Nanobody edits against an NlpC/P60 family protein from Micrococcales

The surface this nanobody covered on its target, an NlpC/P60 family protein from Micrococcales, was mostly loops, with a little helix and strand, and mixed hydrophobic, polar and acidic side chains. Every structure and binding effect described here was computed, not measured.

Target: MVAPPNGNVVQTAIAFARSQLGKPYVLGGAGPNTWDCSGLTMKAYAYAGVYIGAHSVNDQYYTARNKGQLVSYGAKQAGDLIFWGSGPGDFYHVGIYIGNGQMIAAPTEGDVVKVQSVWGSPWSQVARPSA

Starting nanobody: QVQLVESGGGLVQAGGSLRLSCAASGATFSRLNMTWFRQAPGKEREFVAAVAPNGRGKTYLPSVKGRFTISRDNAKNTVYLQMSSLKPEDTAVYYCGGTYTNSVRDVSSYDYWGQGTQVTVSS

This is the structural model for those sequences.
């Protein structure tokens, strides 16, 4: 149903996100010096040549849904977008899964872009923009 | 739909303080980034401050940082701008705006605007 991930796109987007490690979280941040969660995902995939939606967690979910790129959380692969929130319209956070239970994200005010373990109770679907 | 109504503007001496309020009506206030912009005569609308839906993330125009504080009360569907150490260059019509995107500095990203409230700072 969903196309397989494109490995060049995934590697490029993740490499971009890794190059932003340590930069501060700021509401409205979309680079180059500061980031918020959906600004990071948007620009990482834009660097890889892929439009994933506007600077909005919910729009990025809707964009993936409209493109048929949503996959069950249990089938997540590197490059997939992981969402937090109570459902479409109420998502508040997004990160880029990098495998082995880890993600890169711009987490919240007072923190920095970082690699971290996937935490909490993510939404039951992930987005696969490289598909 | 969301309707926004600003209040609290007026005339104040330089160095003084004002608190602006923006009352929202509509079901989706708690999902919006809320923002104050200002417009002086002959100038474009300028970003002043934004606050995230949960009230925690905030960002400010550099020239007002430390003097202005944005806040929100989601139970009252109201956003505030506390202005202190006011300068004549702060004179403008202040507008409350709401957007579902985090492009908070971009005027074109805003879905909802209030009518504006005049702030005049005399020297």
């Amino acid at each position: 149903m969903v196309a397989p991930p494109n490995g060049n796109v995934v590697q490029t987007a993740i490499a971009f996100a890794r190059s932003q490690l340590g930069k501060p979280y700021v509401l409205g941040g979309a680079g180059p010096n500061t980031w918020d969660c959906s600004g990071l995902t948007m620009k990482a995939y834009a660097y890889a040549g892929v439009y994933i939606g506007a600077h909005s967690v919910n729009d990025q979910y809707y964009t993936a849904r409209n493109k048929g790129q949503l996959v069950s959380y249990g089938a997540k692969q590197a490059g997939d977008l992981i969402f937090w929130g109570s459902g479409p319209g109420d998502f508040y956070h997004v990160g880029i899964y990098i495998g082995n239970g880890q993600m890169i994200a711009a987490p919240t005010e007072g923190d920095v872009v970082k690699v971290q373990s996937v935490w909490g109770s993510p939404w039951s679907q992930v987005a696969r923009p490289s598909a | 739909q969301v309707q926004l109504v600003e209040s609290g503007g007026g005339l104040v001496q330089a160095g003084g303080s004002l608190r602006l309020s923006c009352a929202a009506s509509g079901a989706t206030f708690s999902r919006l980034n809320m923002t104050w912009f200002r417009q002086a005569p002959g100038k474009e609308r300028e970003f002043v401050a934004a606050v995230a839906p949960n009230g925690r993330g905030k960002t400010y125009l550099p020239s007002v940082k430390g003097r202005f504080t944005i806040s929100r009360d989601n139970a009252k569907n109201t956003v505030y701008l506390q202005m202190s150490s006011l300068k004549p260059e702060d004179t403008a019509v202040y507008y409350c705006g709401g957007t579902y995107t985090n492009s908070v500095r971009d005027v074109s990203s805003y879905d909802y605007w209030g009518q504006g409230t005049q702030v005049t700072v005399s020297s």

Numbering runs sequentially along each chain, with no antibody scheme. At the start, the binder's R31 (CDR1) paired with target D90 and lay against G89, A52 (CDR2) rested on target L27, and N102 (CDR3) hydrogen-bonded to target D36 and the H55 backbone. Each candidate was made by editing the current lead, initially this design.

1. With N33→G, R56→A and S103→L, one edit per CDR, predicted binding was far looser. The original residues had only grazed target L27, E109 and H55, respectively. No reliable pose emerged, so the loss could not be traced to any one edit, and the starting design stayed.

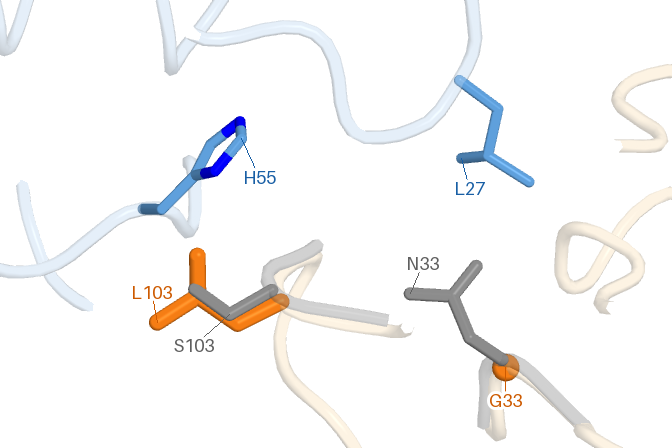
S103→L and N33→G laid onto the earlier pose near target L27 and H55, with old side chains gray, new ones orange and target residues blue. The close-ups each come from a single predicted structure, whose polar contacts are dashed; a bond that most other predictions lack is treated as absent in the text.

2. Swapping in G57→S and Y100→S gave a stronger predicted binder, which became the current lead. In CDR2, G57 had brushed target L27 and E109, and serine also reached Y25 and T108, all lightly. CDR3 position 100 skimmed target S56 before and after. Such faint contacts did not explain the gain.

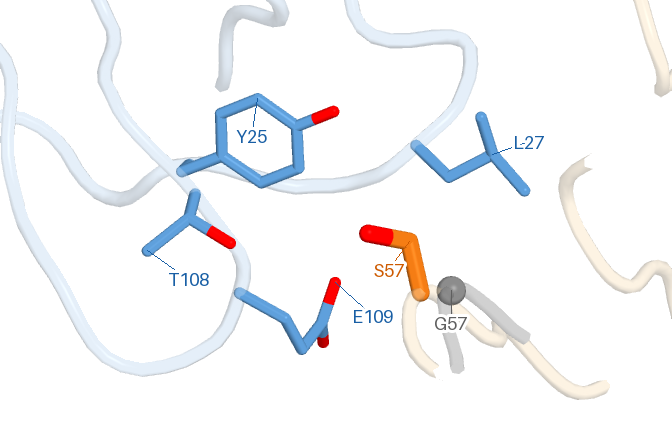
G57→S beside target Y25, L27, T108 and E109.

3. After A52→S, N54→Q and K58→R in CDR2, the complex was predicted to form more readily, and all three were kept. Position 52 still rested on target L27, and 54 had no steady contact. Where lysine had hardly reached target E109, R58 made a salt bridge to it, plus a hydrogen bond through its own backbone. Arginine's broad charged tip suits a carboxylate, making this the likeliest contributor, though it was not isolated.

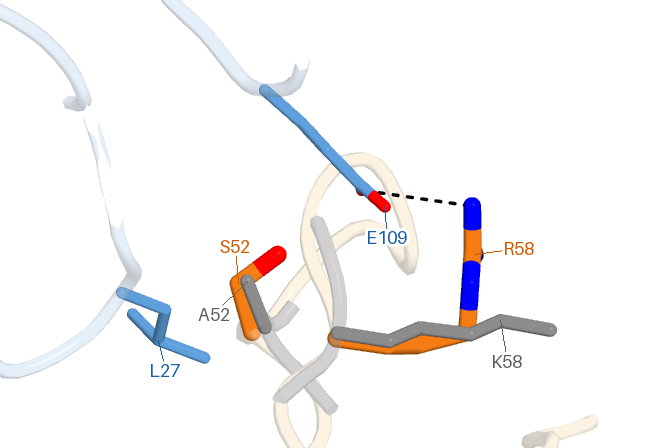
K58→R and A52→S with target L27 and E109.

4. The predicted affinity conferred by P53→S, S57→A and S109→A exceeded that of the current lead, so these were carried forward. Binder positions 53 and 109 made no steady contact. S57 had by then settled against target L27, whereas A57 lay on Y25, an aromatic ring that suits a methyl group. Binder R31 also packed onto target D90, and N102 traded its hydrogen bond to target D36 for one to S38. The credit could not be divided.

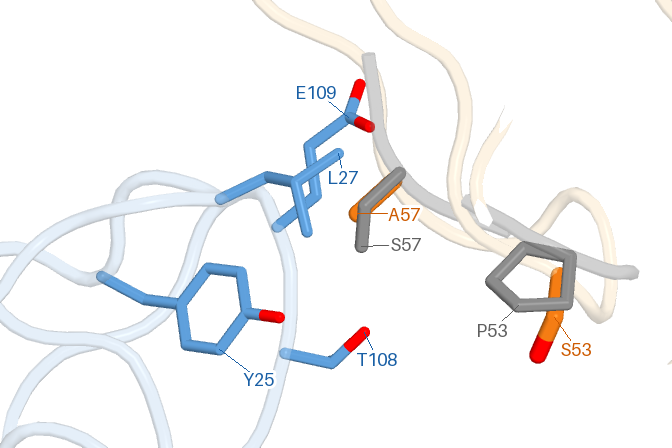
S57→A and P53→S near target Y25, L27, T108 and E109.

5. Introducing T59→V, N102→V and S103→A loosened predicted binding greatly and left no dependable pose. Binder T59 had leaned on target L27, N102 had bonded to target S38 and H55, and S103 had grazed H55. Valine cannot replace asparagine's side-chain hydrogen bond, which was one possible cause. The edits were dropped.

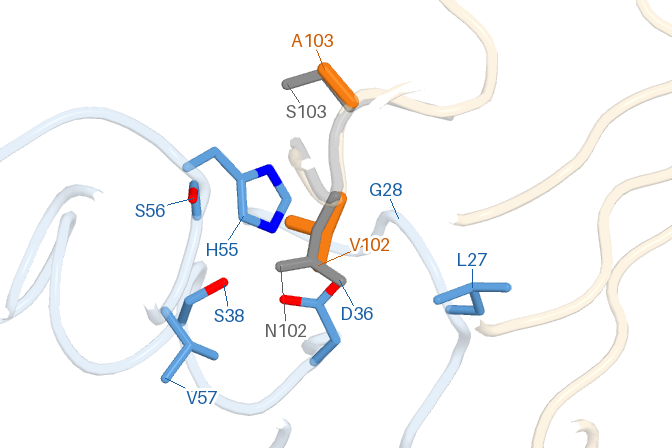
N102→V and S103→A laid onto the earlier pose near target D36, S38, H55 and S56.

6. With R31→L alone, the nanobody ended up a much weaker predicted binder, and arginine stayed. Leucine still touched target D90 but lost the salt bridge, along with the packing and backbone hydrogen bond at G89. This acidic loop apparently needed a charged hydrogen-bond donor more than hydrophobic bulk.

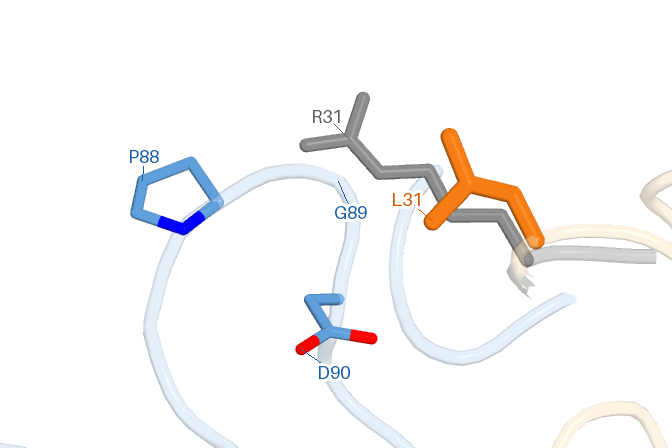
R31→L against target P88, G89 and D90.

7. Given R31→M, N102→H and S103→N, the complex was expected to form far less readily, so none was kept. H102 preserved asparagine's bonds and added packing on target D36, while N103 gained a hydrogen bond to target H55. M31 packed on target G89 and D90 but had neither the salt bridge nor the hydrogen bond. As with leucine, losing arginine's polar grip probably mattered, though the CDR3 edits could also have contributed.

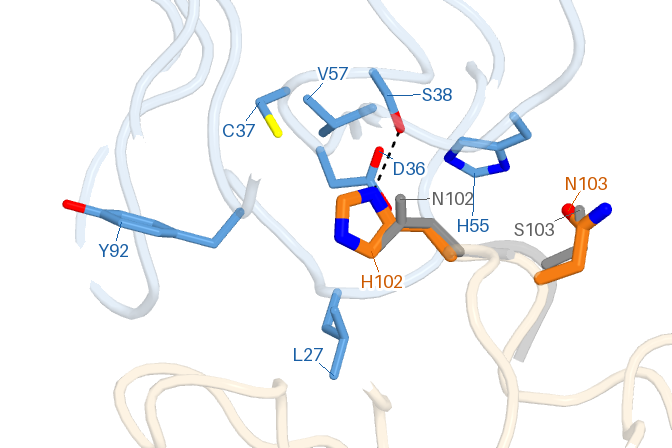
N102→H and S103→N among target D36, S38, H55 and Y92.

8. The modelled affinity with V107→E surpassed that of the current lead, and this candidate took over. Neither valine nor glutamate at this CDR3 position touched the target steadily, so contacts offered no explanation.

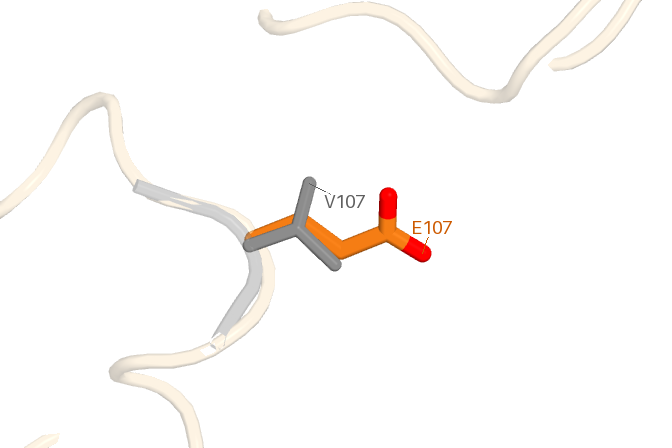
V107→E, with no target residue close enough to draw.

9. When A57→G and S103→N went in, predicted binding became much looser, and both were discarded. A57 had been packing on target Y25 and L27, which glycine only skimmed. N103 hydrogen-bonded to target H55, and binder R56 gained bonds along target P107 to E109. Those additions did not compensate, perhaps because the methyl's fit mattered more, although N103 could not be cleared.

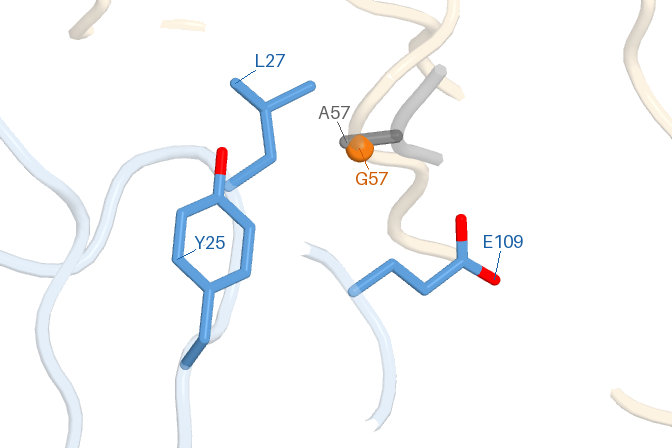
A57→G near target Y25, L27 and E109.

10. Swapping in Y110→T left a weaker predicted binder, so tyrosine remained. This CDR3 position had no steady target contact either way, and binder N102 even regained contact with target D36. The interface did not account for the decline; the tyrosine may have supported its own loop.

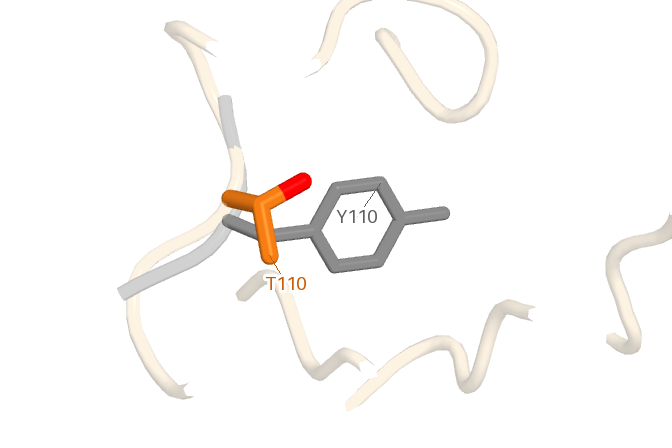
Y110→T, with no target residue in drawing range.

11. With T99→L, V104→I and S108→E in CDR3, the complex was predicted to form about as readily, and the current lead stood. V104 had packed on target L27, and the larger isoleucine also reached G28, while 99 and 108 stayed clear. Binder T101 picked up target S56 and N102 bonded to target D36, but R31 lost its packing on D90. The rearrangement brought no net benefit.

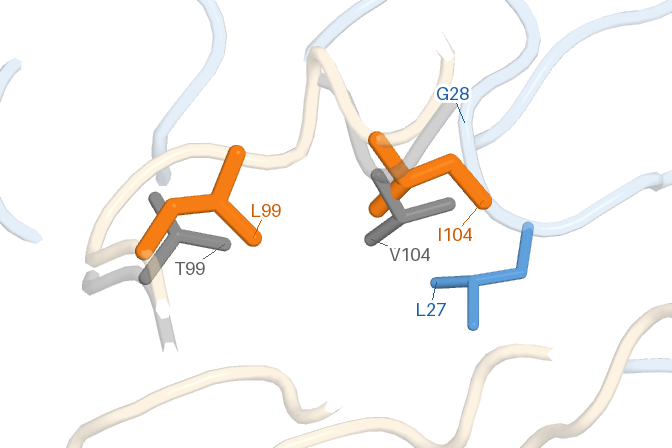
V104→I and T99→L near target L27 and G28.

12. The computed affinity with A57→I trailed the current lead's by a wide margin, and alanine stayed. Isoleucine still packed on target Y25 and L27, and binder S103 gained a bond to target H55. However, R58 lost its salt bridge to target E109, S52 came off L27, and R31 stopped packing on D90. The branched side chain seemed too large, displacing neighbors from their partners.

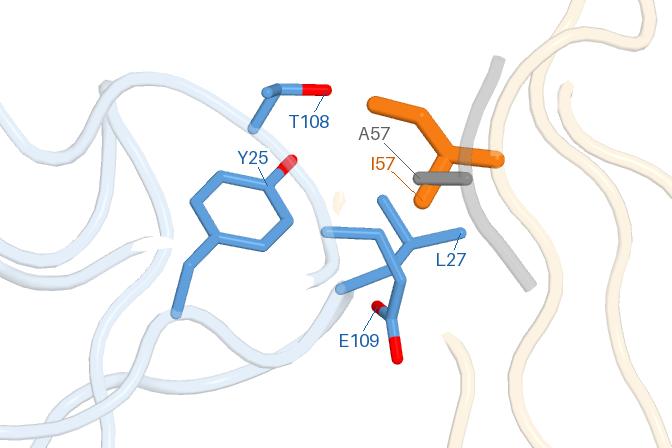
A57→I beside target Y25, L27, T108 and E109.

13. Introducing R58→Y, T59→I and R105→L produced far looser predicted binding and no trustworthy pose. Binder R58 had paired with target E109, T59 had rested on target L27, and R105 had lacked a steady partner. Tyrosine cannot form that salt bridge, a plausible but unproven cause. None was retained.

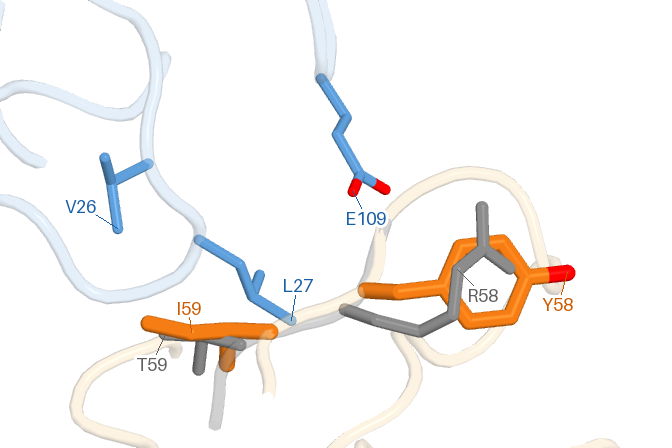
R58→Y and T59→I near target V26, L27 and E109.

14. With S108→E by itself, the nanobody was predicted to bind much like the current lead, which stayed. Neither residue engaged the target, consistent with the neutral result of candidate 11.

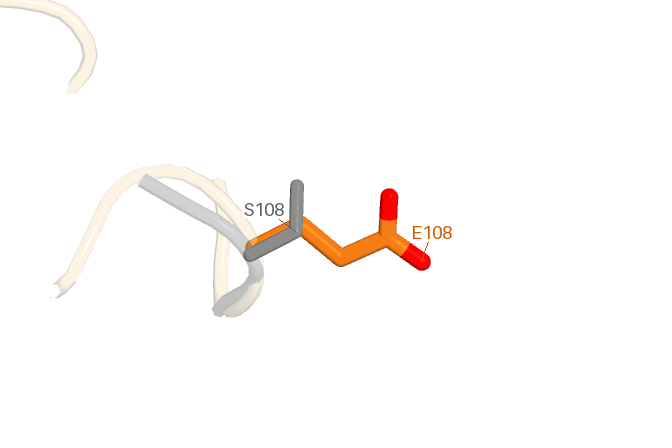
S108→E, with no target residue near enough to show.

15. After R58→Q, the complex was expected to form much less readily, and the edit was rejected. Glutamine kept the backbone hydrogen bond to target E109 but lost the salt bridge. This single edit was the clearest evidence that the charge pair mattered, and that a neutral polar group could not substitute.

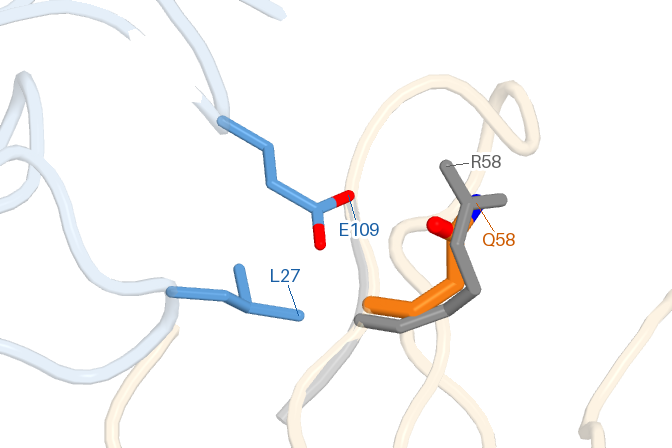
R58→Q with target L27 and E109.

16. The predicted affinity conferred by R56→N, R58→L and N102→L fell far below the current lead's, so these were dropped too. R56 had only brushed target T108 and E109, but the leucines removed the side chains that bonded to target E109 and S38. No convincing pose remained. Going by candidate 15, losing R58 could have been enough.

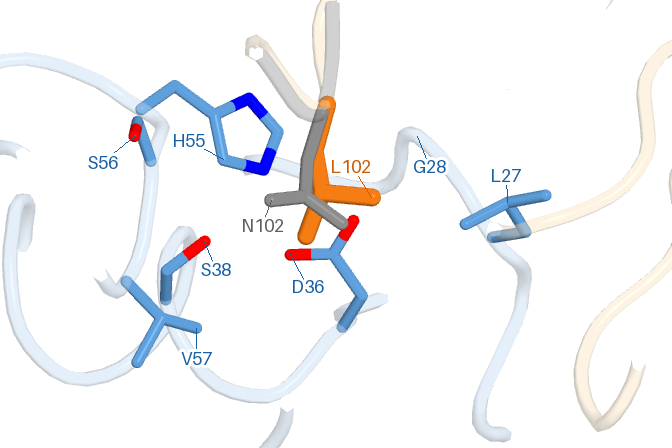
N102→L laid onto the earlier pose near target D36, S38, H55 and S56.

17. With R56→K and R105→M, predicted binding held roughly steady, and the current lead was unchanged. Lysine grazed target T108 and E109 as arginine had, and M105 just reached target G28. Binder T59 exchanged its packing on target L27 for a hydrogen bond to that residue's backbone. Neither of these arginines had formed a salt bridge, which may be why they were replaceable.

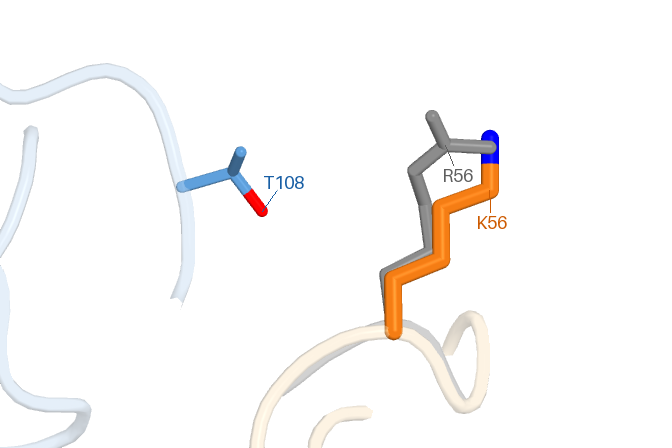
R56→K beside target T108.

Candidate 8 was the best overall, predicted to bind far better than the start and with a confidently modelled interface. It carried A52→S, P53→S, N54→Q, G57→A (by way of serine), K58→R, Y100→S, V107→E and S109→A.

Final nanobody: QVQLVESGGGLVQAGGSLRLSCAASGATFSRLNMTWFRQAPGKEREFVAAVSSQGRARTYLPSVKGRFTISRDNAKNTVYLQMSSLKPEDTAVYYCGGTSTNSVRDESAYDYWGQGTQVTVSS

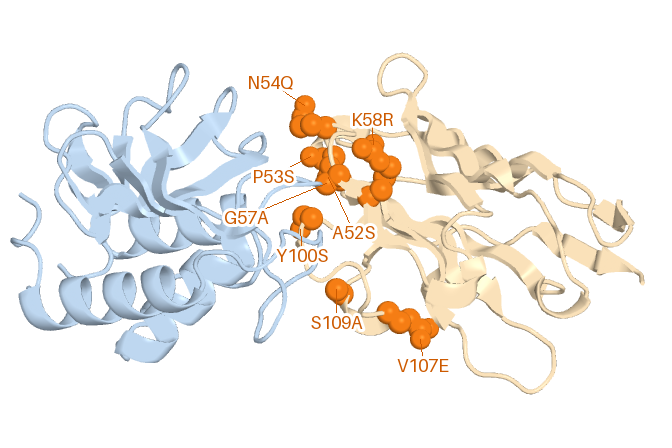
The final complex, with the target pale blue, the binder pale orange and side chains that differ from the start as orange spheres.

The predictions favored arginines at binder positions 31 and 58, paired with target D90 and E109, and every uncharged replacement tried there went with a large loss. Around target L27 they favored the modest side chains of S52, A57, T59 and V104. Alanine suited position 57, against target Y25 and L27, where isoleucine appeared too bulky and glycine possibly too small. N102 supplied hydrogen bonds to target S38 and H55, though it was never edited alone. In the final model, binder Q54 also lay on target Y92, and the backbone of S100 bonded to target S56.

Away from the interface, the predictions preferred glutamate at binder position 107 and tyrosine at 110, for reasons the contacts did not reveal. The main things they argued against were bulk at 57 and giving up either salt bridge, even in exchange for extra contacts elsewhere.